Client: The target is glutaredoxin from Thermodesulfobacteriota: MSKMIIYGKPTCPHTRRALEAYPDAEFVDVLMSAEDLNKMLELSGGKRRIPVIVEDGNVTIGYNRGS

The starting antibody Fv, with heavy (H:) and light (L:) chains each numbered sequentially, is: VH: QVQLQESGAEVMKPGASVKISCKATGYTNDKNPMEWVKQRPGHGLEWIGEIFPGSGKTYYNEKFKGKATFTADTSSNTAYMQLSSLTSEDSAVYYCAREDEGHEYWGQGTTLTVSS VL: DIELTQSPATLSVTPGDSVSLSCRASQSVDDSLHWYQQKSHESPRLLIKYASTRVSGIPSRFSGSGSGTDFTLSINSVETEDFGMYFCQQDYDGPITFGGGTKLEIK

A model of the two together, with the target as the first chain:
């Protein structure tokens, strides 16, 4: 079963839009844990732009704004 | 290419309600929201909120809760914004906008004038 | 809510001048700051996304810079079609907010 994880914060409009697009994804709120924030940064190569979306090892940084 | 066509200008009395439409033509992805924005001279642009047409889920700027109500009709690719209990502060141009596949589209704007 | 403050309110220039428009955020928005142009009687148009990335089709005389709280839109050699309003917009956190705008007008 393909597993998608969305790192972000609930008050971010782009995180909200990603969660609406992928309602079955696991959500990780990076404001609740320094460990989870560091894990996100490790995945994004140090980029702090959210959401960071991971699916089957593929990492996408950001949602809805042009890529 | 997506085009957003809004309904025509409205002149309304205080206390009334109005419903502004925004029809999308061309292919659209119902996982992306329709955004609504208010523009008044001297107050700039204000984000009112958004609706996800596929699910019908809505998110409002707290400033507009109770004022604006969003609906959508997916069979006609049309989103609606109803503004209730109109006052002169509601006189503005109202835009719909959405992002689709990396492009951002805006309606032409709907001018609302509320006068006694 | 994140407040965006633009300055100056009005910028009067002659075609060919180079200009810079400022946008300051009340708290960090990282690079989630975008620039719009709005000409008279038109809808807003996205120029720059994520502080510095020009949208496809936008002339290279437009550029953006900054991160965190201080952002700049630069127009190198203003052309007559550039006159109008410029807004910054953040979508980092909370409700989406816009700056009050800078009017670019002919001197």

Consultant: Every structure and binding outcome here is predicted rather than measured.

Client: In CDR-L3, L:Y92 hydrogen-bonds to the target's K9 and L:D93 to its T11, and both lie against K9. Does L:Y92I/L:D93N weaken or strengthen the grip?

Consultant: Neither, the predicted grip is essentially unchanged, so the starting design remains the current lead. L:N93 keeps the T11 bond while L:I92 only grazes K9, suggesting the tyrosine's bond is dispensable.

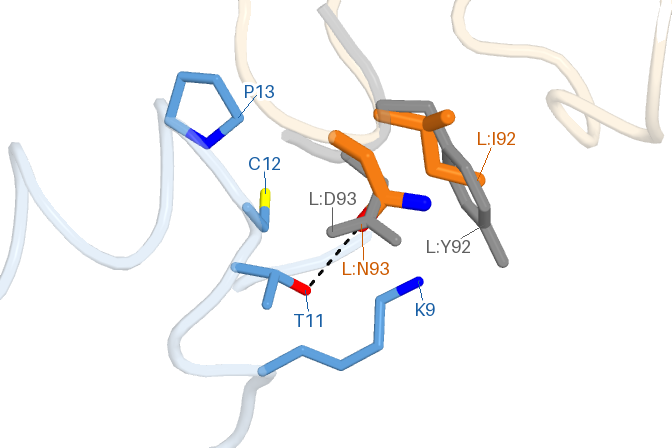
L:Y92I/L:D93N near target K9 and T11, with old side chains gray, new ones orange and target residues blue. Throughout, dashed lines are the polar contacts of just the one model drawn; the text counts only contacts that most of the models share.

Client: L:Y50 in CDR-L2 rests against target R49. With L:Y50H, would binding get stronger?

Consultant: Yes, it is predicted to, and this becomes the current lead. Histidine keeps the R49 contact, touches target R65 and hydrogen-bonds to the backbone of R65 and G66. Those bonds probably outweigh the one L:K49 loses to R65.

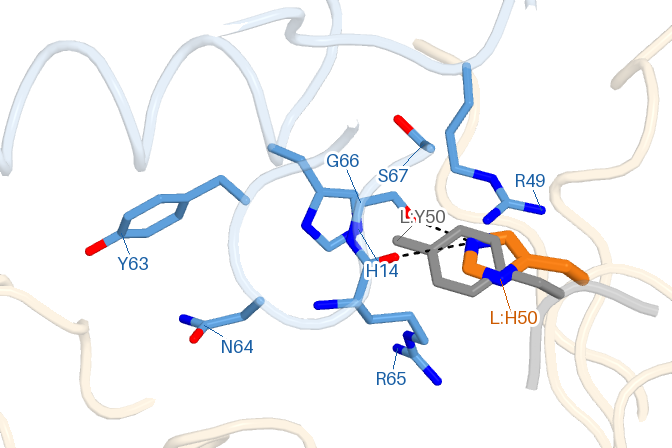
L:Y50H near target R49, R65 and G66.

Client: H:E101 in CDR-H3 just brushes target N64. Good or bad for binding: H:E101D?

Consultant: Neither, as modelled, so it is set aside. The shorter aspartate has no lasting contact, and there was apparently little to lose.

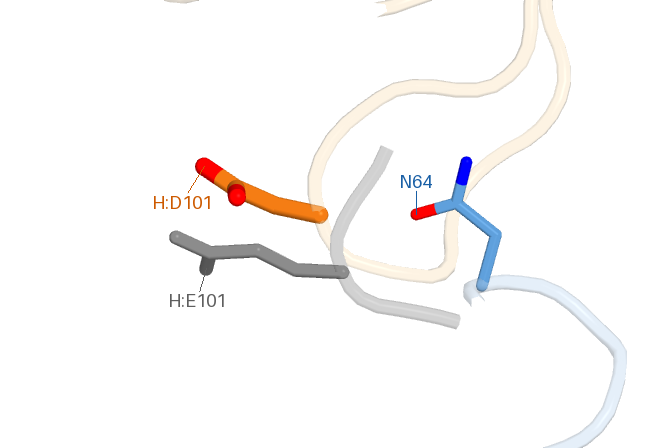
H:E101D near target N64.

Client: H:S55 in CDR-H2 grazes target E20, and L:G94 in CDR-L3 bonds backbone to backbone with target T11. Does H:S55M/L:G94K favour or disfavour binding?

Consultant: It strongly disfavours predicted binding. No reliable pose emerges, so new contacts are unknown. Lysine may be repelled by nearby target R16, but the methionine could also be responsible.

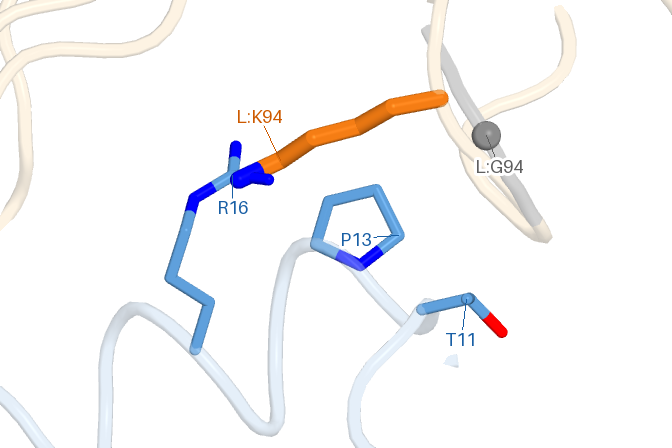
L:G94K laid onto the earlier pose, near target T11, P13 and R16.

Client: L:D91 in CDR-L3 bonds to target H14 and S67 and forms a salt bridge with R65, while H:E101 brushes N64. Does H:E101F/L:D91N weaken or strengthen the grip?

Consultant: Neither, by prediction, and the current lead stays. H:F101 finds no steady partner, and L:N91 holds H14 but loses the salt bridge. The pose shifts, and new contacts with target P13, R16 and E20 may compensate.

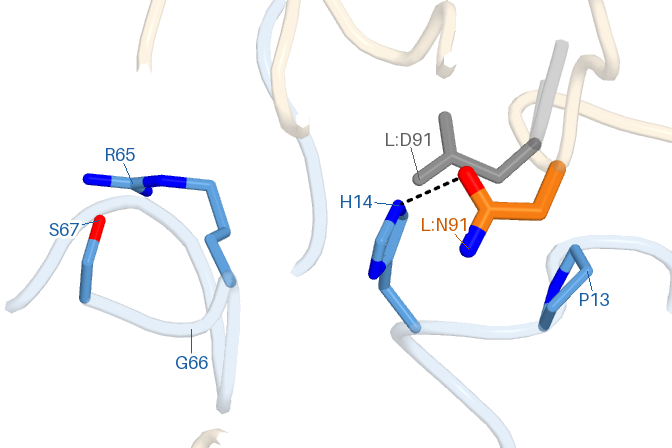
L:D91N near target P13, H14 and R65.

Client: L:D31 in CDR-L1 pairs with target R49, and H:S55 and L:D91 sit as before. Would H:S55P/L:D31N/L:D91N make binding stronger?

Consultant: No, it is expected to weaken instead. The proline makes no stable contact, and the salt bridges to R49 and R65 disappear. Neutralizing two acids that face arginines is a plausible cause.

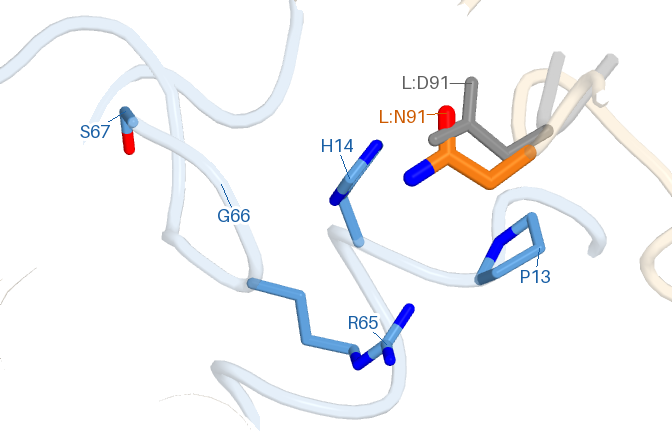
L:D91N near target H14, R65 and S67.

Client: H:D100 in CDR-H3 has no regular partner, and L:Y92 bonds to target K9. Good or bad: H:D100E/L:Y92V?

Consultant: Neither in the predictions, so both mutations are dropped. The glutamate stays unengaged and the valine only skims K9, again suggesting that bond matters little.

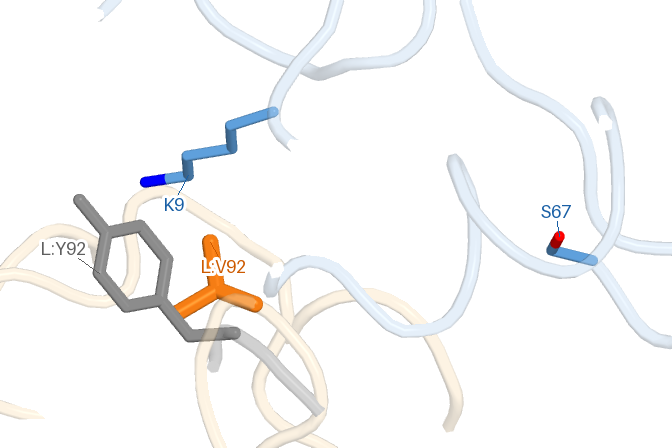
L:Y92V near target K9 and S67.

Client: H:Y59 in CDR-H2 lies against target R16 and bonds to E20, while L:G94 holds T11's backbone. Comment on whether H:Y59L/L:G94D favours binding.

Consultant: It favours computed binding and becomes the current lead. L:D94 keeps the backbone bond, touches target P13 and forms a salt bridge with R16. L:D93 now pairs with target K9, while H:L59 retains only R16. The new charge pairs probably help, though neither mutation is tested alone.

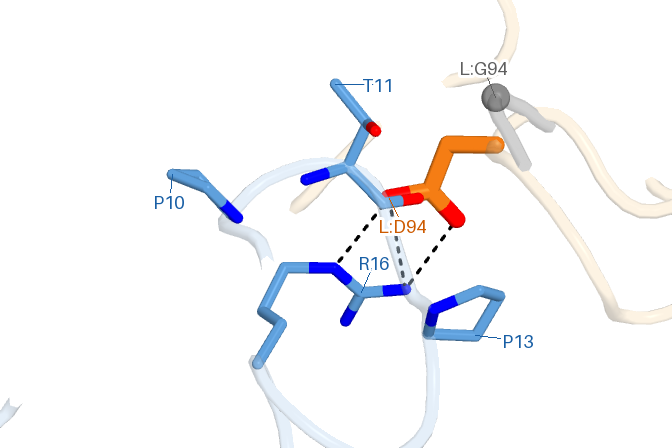
L:G94D near target T11, P13 and R16.

Client: H:L59 and L:D94 now meet target R16, and L:D31 pairs with R49. Does H:L59D/L:D31T/L:D94A weaken or strengthen the grip?

Consultant: It weakens the modelled grip. L:T31 releases R49, and R16 loses its salt bridges to both L:94 and H:E50. H:D59 touches R16 without pairing, so an acid's exact placement seems to matter.

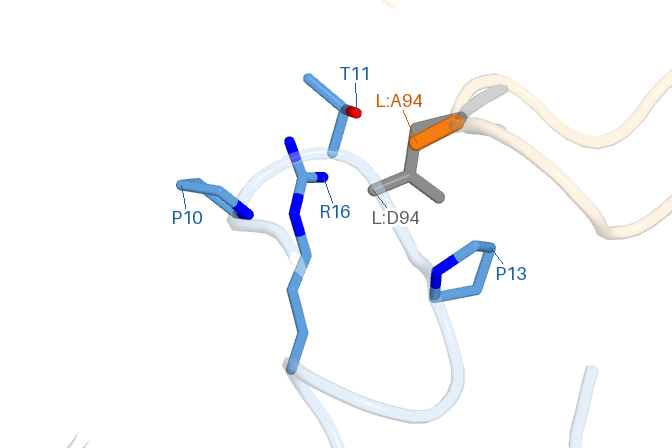
L:D94A near target T11, P13 and R16.

Client: H:N32 in CDR-H1 bonds to target N64, while L:Y92 now only skims K9 and its neighbours. With H:N32P/L:Y92N, would binding get stronger?

Consultant: No, the prediction is weaker binding. L:N92 remains peripheral, and proline, lacking a polar side chain, loses the N64 bond, which may explain the decline.

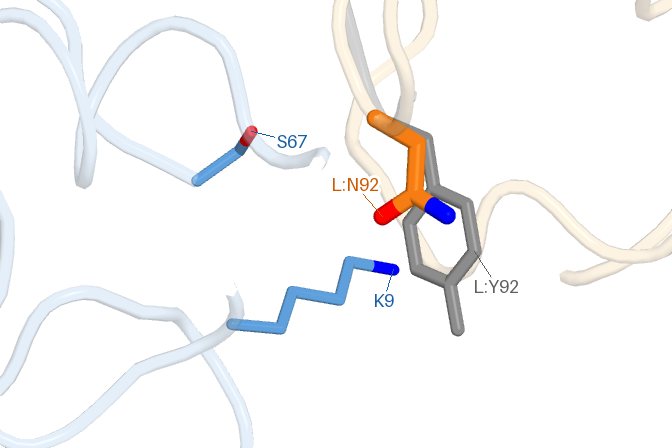
L:Y92N near target K9 and S67.

Client: H:F52 in CDR-H2 lies against target R17 and E20, H:L59 touches R16, and H:E101 brushes N64. Good or bad: H:F52Y/H:L59Y/H:E101D?

Consultant: Good, as predicted, and all three enter the current lead. H:Y52 keeps the same partners, H:D101 has none, and the restored H:Y59 bonds to E20 as H:S55 lets go. Spanning R16 and E20 with one tyrosine may help, but its share is not isolated.

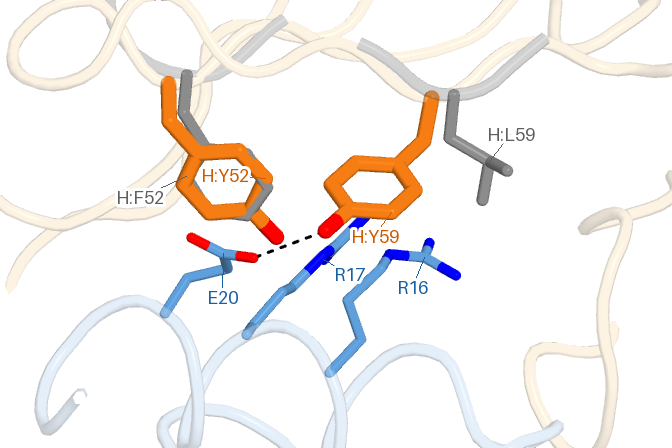
H:F52Y/H:L59Y near target R16, R17 and E20.

Client: H:Y52 rests on target R17 and E20, and framework residue L:K49 now lacks a steady contact. Does H:Y52A/L:K49L favour or disfavour binding?

Consultant: It favours predicted binding, giving a new current lead. Alanine gives up the ring's contacts, but leucine settles against target R65, which gains a salt bridge with H:E99. Removing a positive charge near that arginine plausibly outweighs the lost packing.

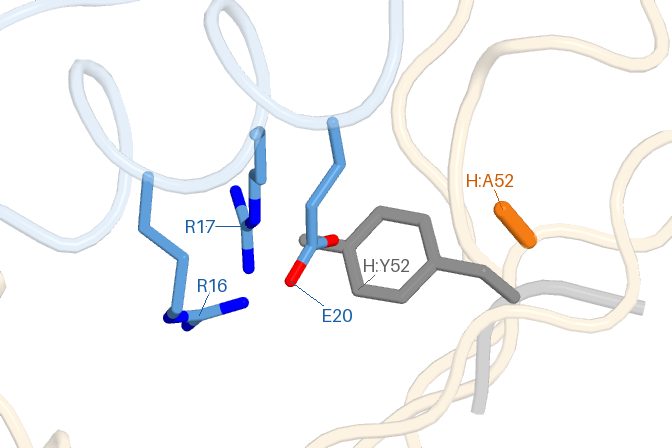
H:Y52A near target R16, R17 and E20.

Client: L:Y92 again bonds to target K9. Does L:Y92D weaken or strengthen the grip?

Consultant: Neither, the computed grip barely changes, so tyrosine stays. Aspartate gains a salt bridge with K9, perhaps adding little because L:D93 already pairs with that lysine.

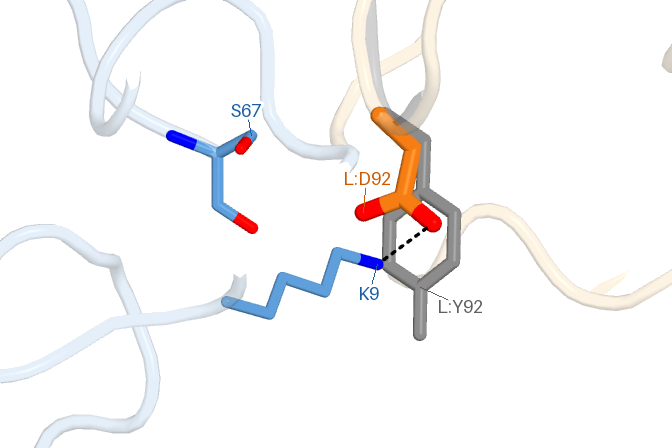
L:Y92D near target K9 and S67.

Client: H:P33 in CDR-H1 touches target R17, H:E50 in CDR-H2 pairs with R16 and R17, and H:Y59 lies on R16. Would H:P33L/H:E50Y/H:Y59K make binding stronger?

Consultant: No, it is predicted to weaken. H:L33 reaches target Y63 and H:Y50 bonds to E20, but the salt bridges from H:E50, H:E35 and H:E99 vanish, and H:K59 sits beside positive R16. The new contacts apparently cannot offset poorer charge matching.

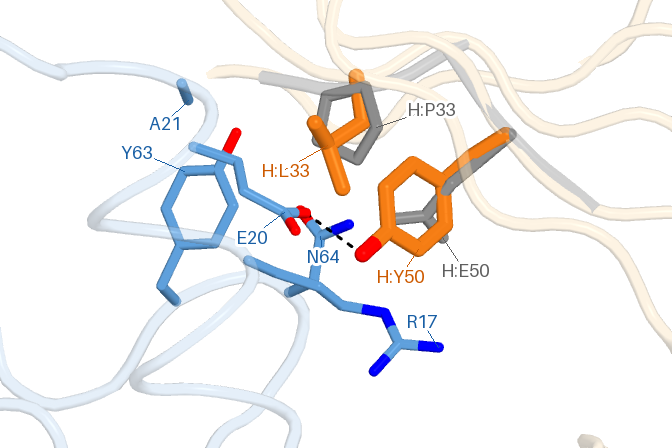
H:P33L/H:E50Y near target R17, E20 and Y63, with the old binder laid onto the new pose.

Client: H:K57 in CDR-H2 grazes target E20, L:S32 in CDR-L1 touches S67, and L:Y92 bonds to K9. Good or bad: H:K57Q/L:S32D/L:Y92R?

Consultant: Bad, as modelled. H:Q57 meets E20 and L:D32 pairs with target R49, but L:R92 puts positive charge beside K9. That repulsion may dominate.

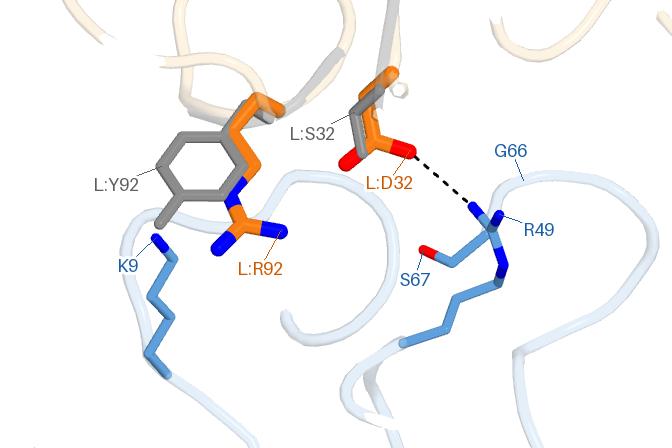
L:S32D/L:Y92R near target K9, R49 and S67.

Client: L:I96 in CDR-L3 rests on target P13, with L:D31 holding R49 and L:Y92 holding K9. Comment on whether L:D31E/L:Y92D/L:I96Y favours binding.

Consultant: It heavily disfavours predicted binding. L:Y96 still touches P13, but L:E31 hardly meets R49, L:D92 misses K9, and H:P33 and H:E35 lose target R17. Since L:Y92D alone is neutral, suspicion falls on the bulky ring or the longer acid.

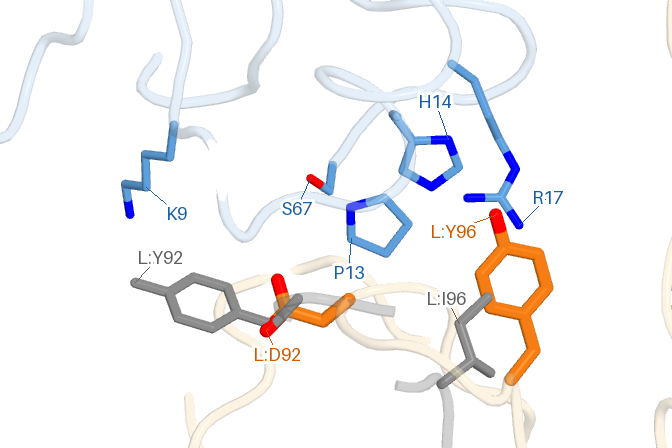
L:Y92D/L:I96Y near target K9, P13 and R17.

Client: H:Y59 and L:D94 engage target R16, and L:L49 lies against R65. Does H:Y59W/L:L49T/L:D94R weaken or strengthen the grip?

Consultant: It greatly weakens the computed grip. The pose shifts: H:W59 moves to target E20 and A21, L:T49 scarcely reaches R65, and L:R94 pairs with E20 but sits close to R17. Reversing a charge beside the target's arginines is a likely contributor.

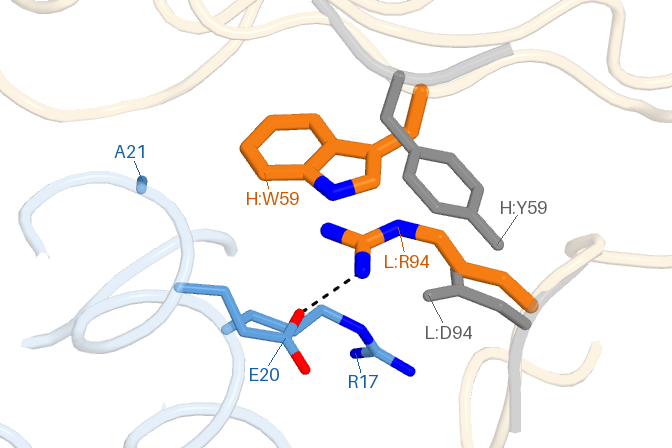
H:Y59W/L:D94R near target R17, E20 and A21, with the old binder laid onto the new pose.

Client: L:D31, L:Y92 and L:I96 contact target R49, K9 and P13 respectively. With L:D31S/L:Y92N/L:I96F, would binding get stronger?

Consultant: No, it is expected to be far weaker. L:F96 keeps P13, but the other two lose their partners, and heavy-chain contacts with target R17 and N64 break. Both aromatic substitutions at L:96 accompany these heavy-chain losses, hinting at crowding, although both variants also lose the L:D31 salt bridge.

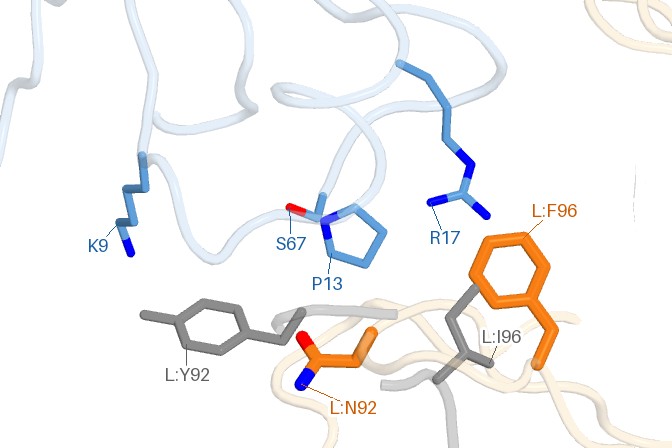
L:Y92N/L:I96F near target K9, P13 and R17.

Client: Which design comes out best overall?

Consultant: The one carrying H:F52A/H:E101D/L:K49L/L:Y50H/L:G94D. It has a confidently modelled interface and is predicted to bind far better than the start: VH: QVQLQESGAEVMKPGASVKISCKATGYTNDKNPMEWVKQRPGHGLEWIGEIAPGSGKTYYNEKFKGKATFTADTSSNTAYMQLSSLTSEDSAVYYCAREDDGHEYWGQGTTLTVSS VL: DIELTQSPATLSVTPGDSVSLSCRASQSVDDSLHWYQQKSHESPRLLILHASTRVSGIPSRFSGSGSGTDFTLSINSVETEDFGMYFCQQDYDDPITFGGGTKLEIK

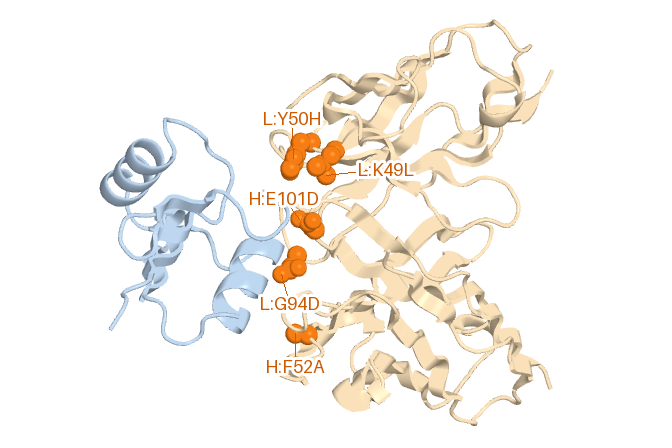
The final complex, with the target pale blue, the binder pale orange and side chains that differ from the start as orange spheres.

Client: What does this target want from a binder?

Consultant: The predictions favour well-placed acids facing its basic residues. On the target's helix, H:E35, H:E50 and L:D94 hold R16 and R17 between them. On its loops, H:E99, H:E104 and L:D91 surround R65, L:D31 meets R49, and L:D93 meets K9.

Around those pairs, they favour histidine at L:50 for the G66 backbone, asparagine at H:32 for N64, and uncharged packing from L:L49 on R65, H:Y59 on R16 and L:I96 on P13. H:52 does not appear to need a ring, H:101 is tolerant, and L:92 accepts aliphatic or acidic side chains.

They argue against positive charges at L:92, L:94 and H:59, aromatic rings at L:96, and replacing L:D31 or H:E50. Each of those warnings comes from combined mutations, so the blame on any single position remains an inference.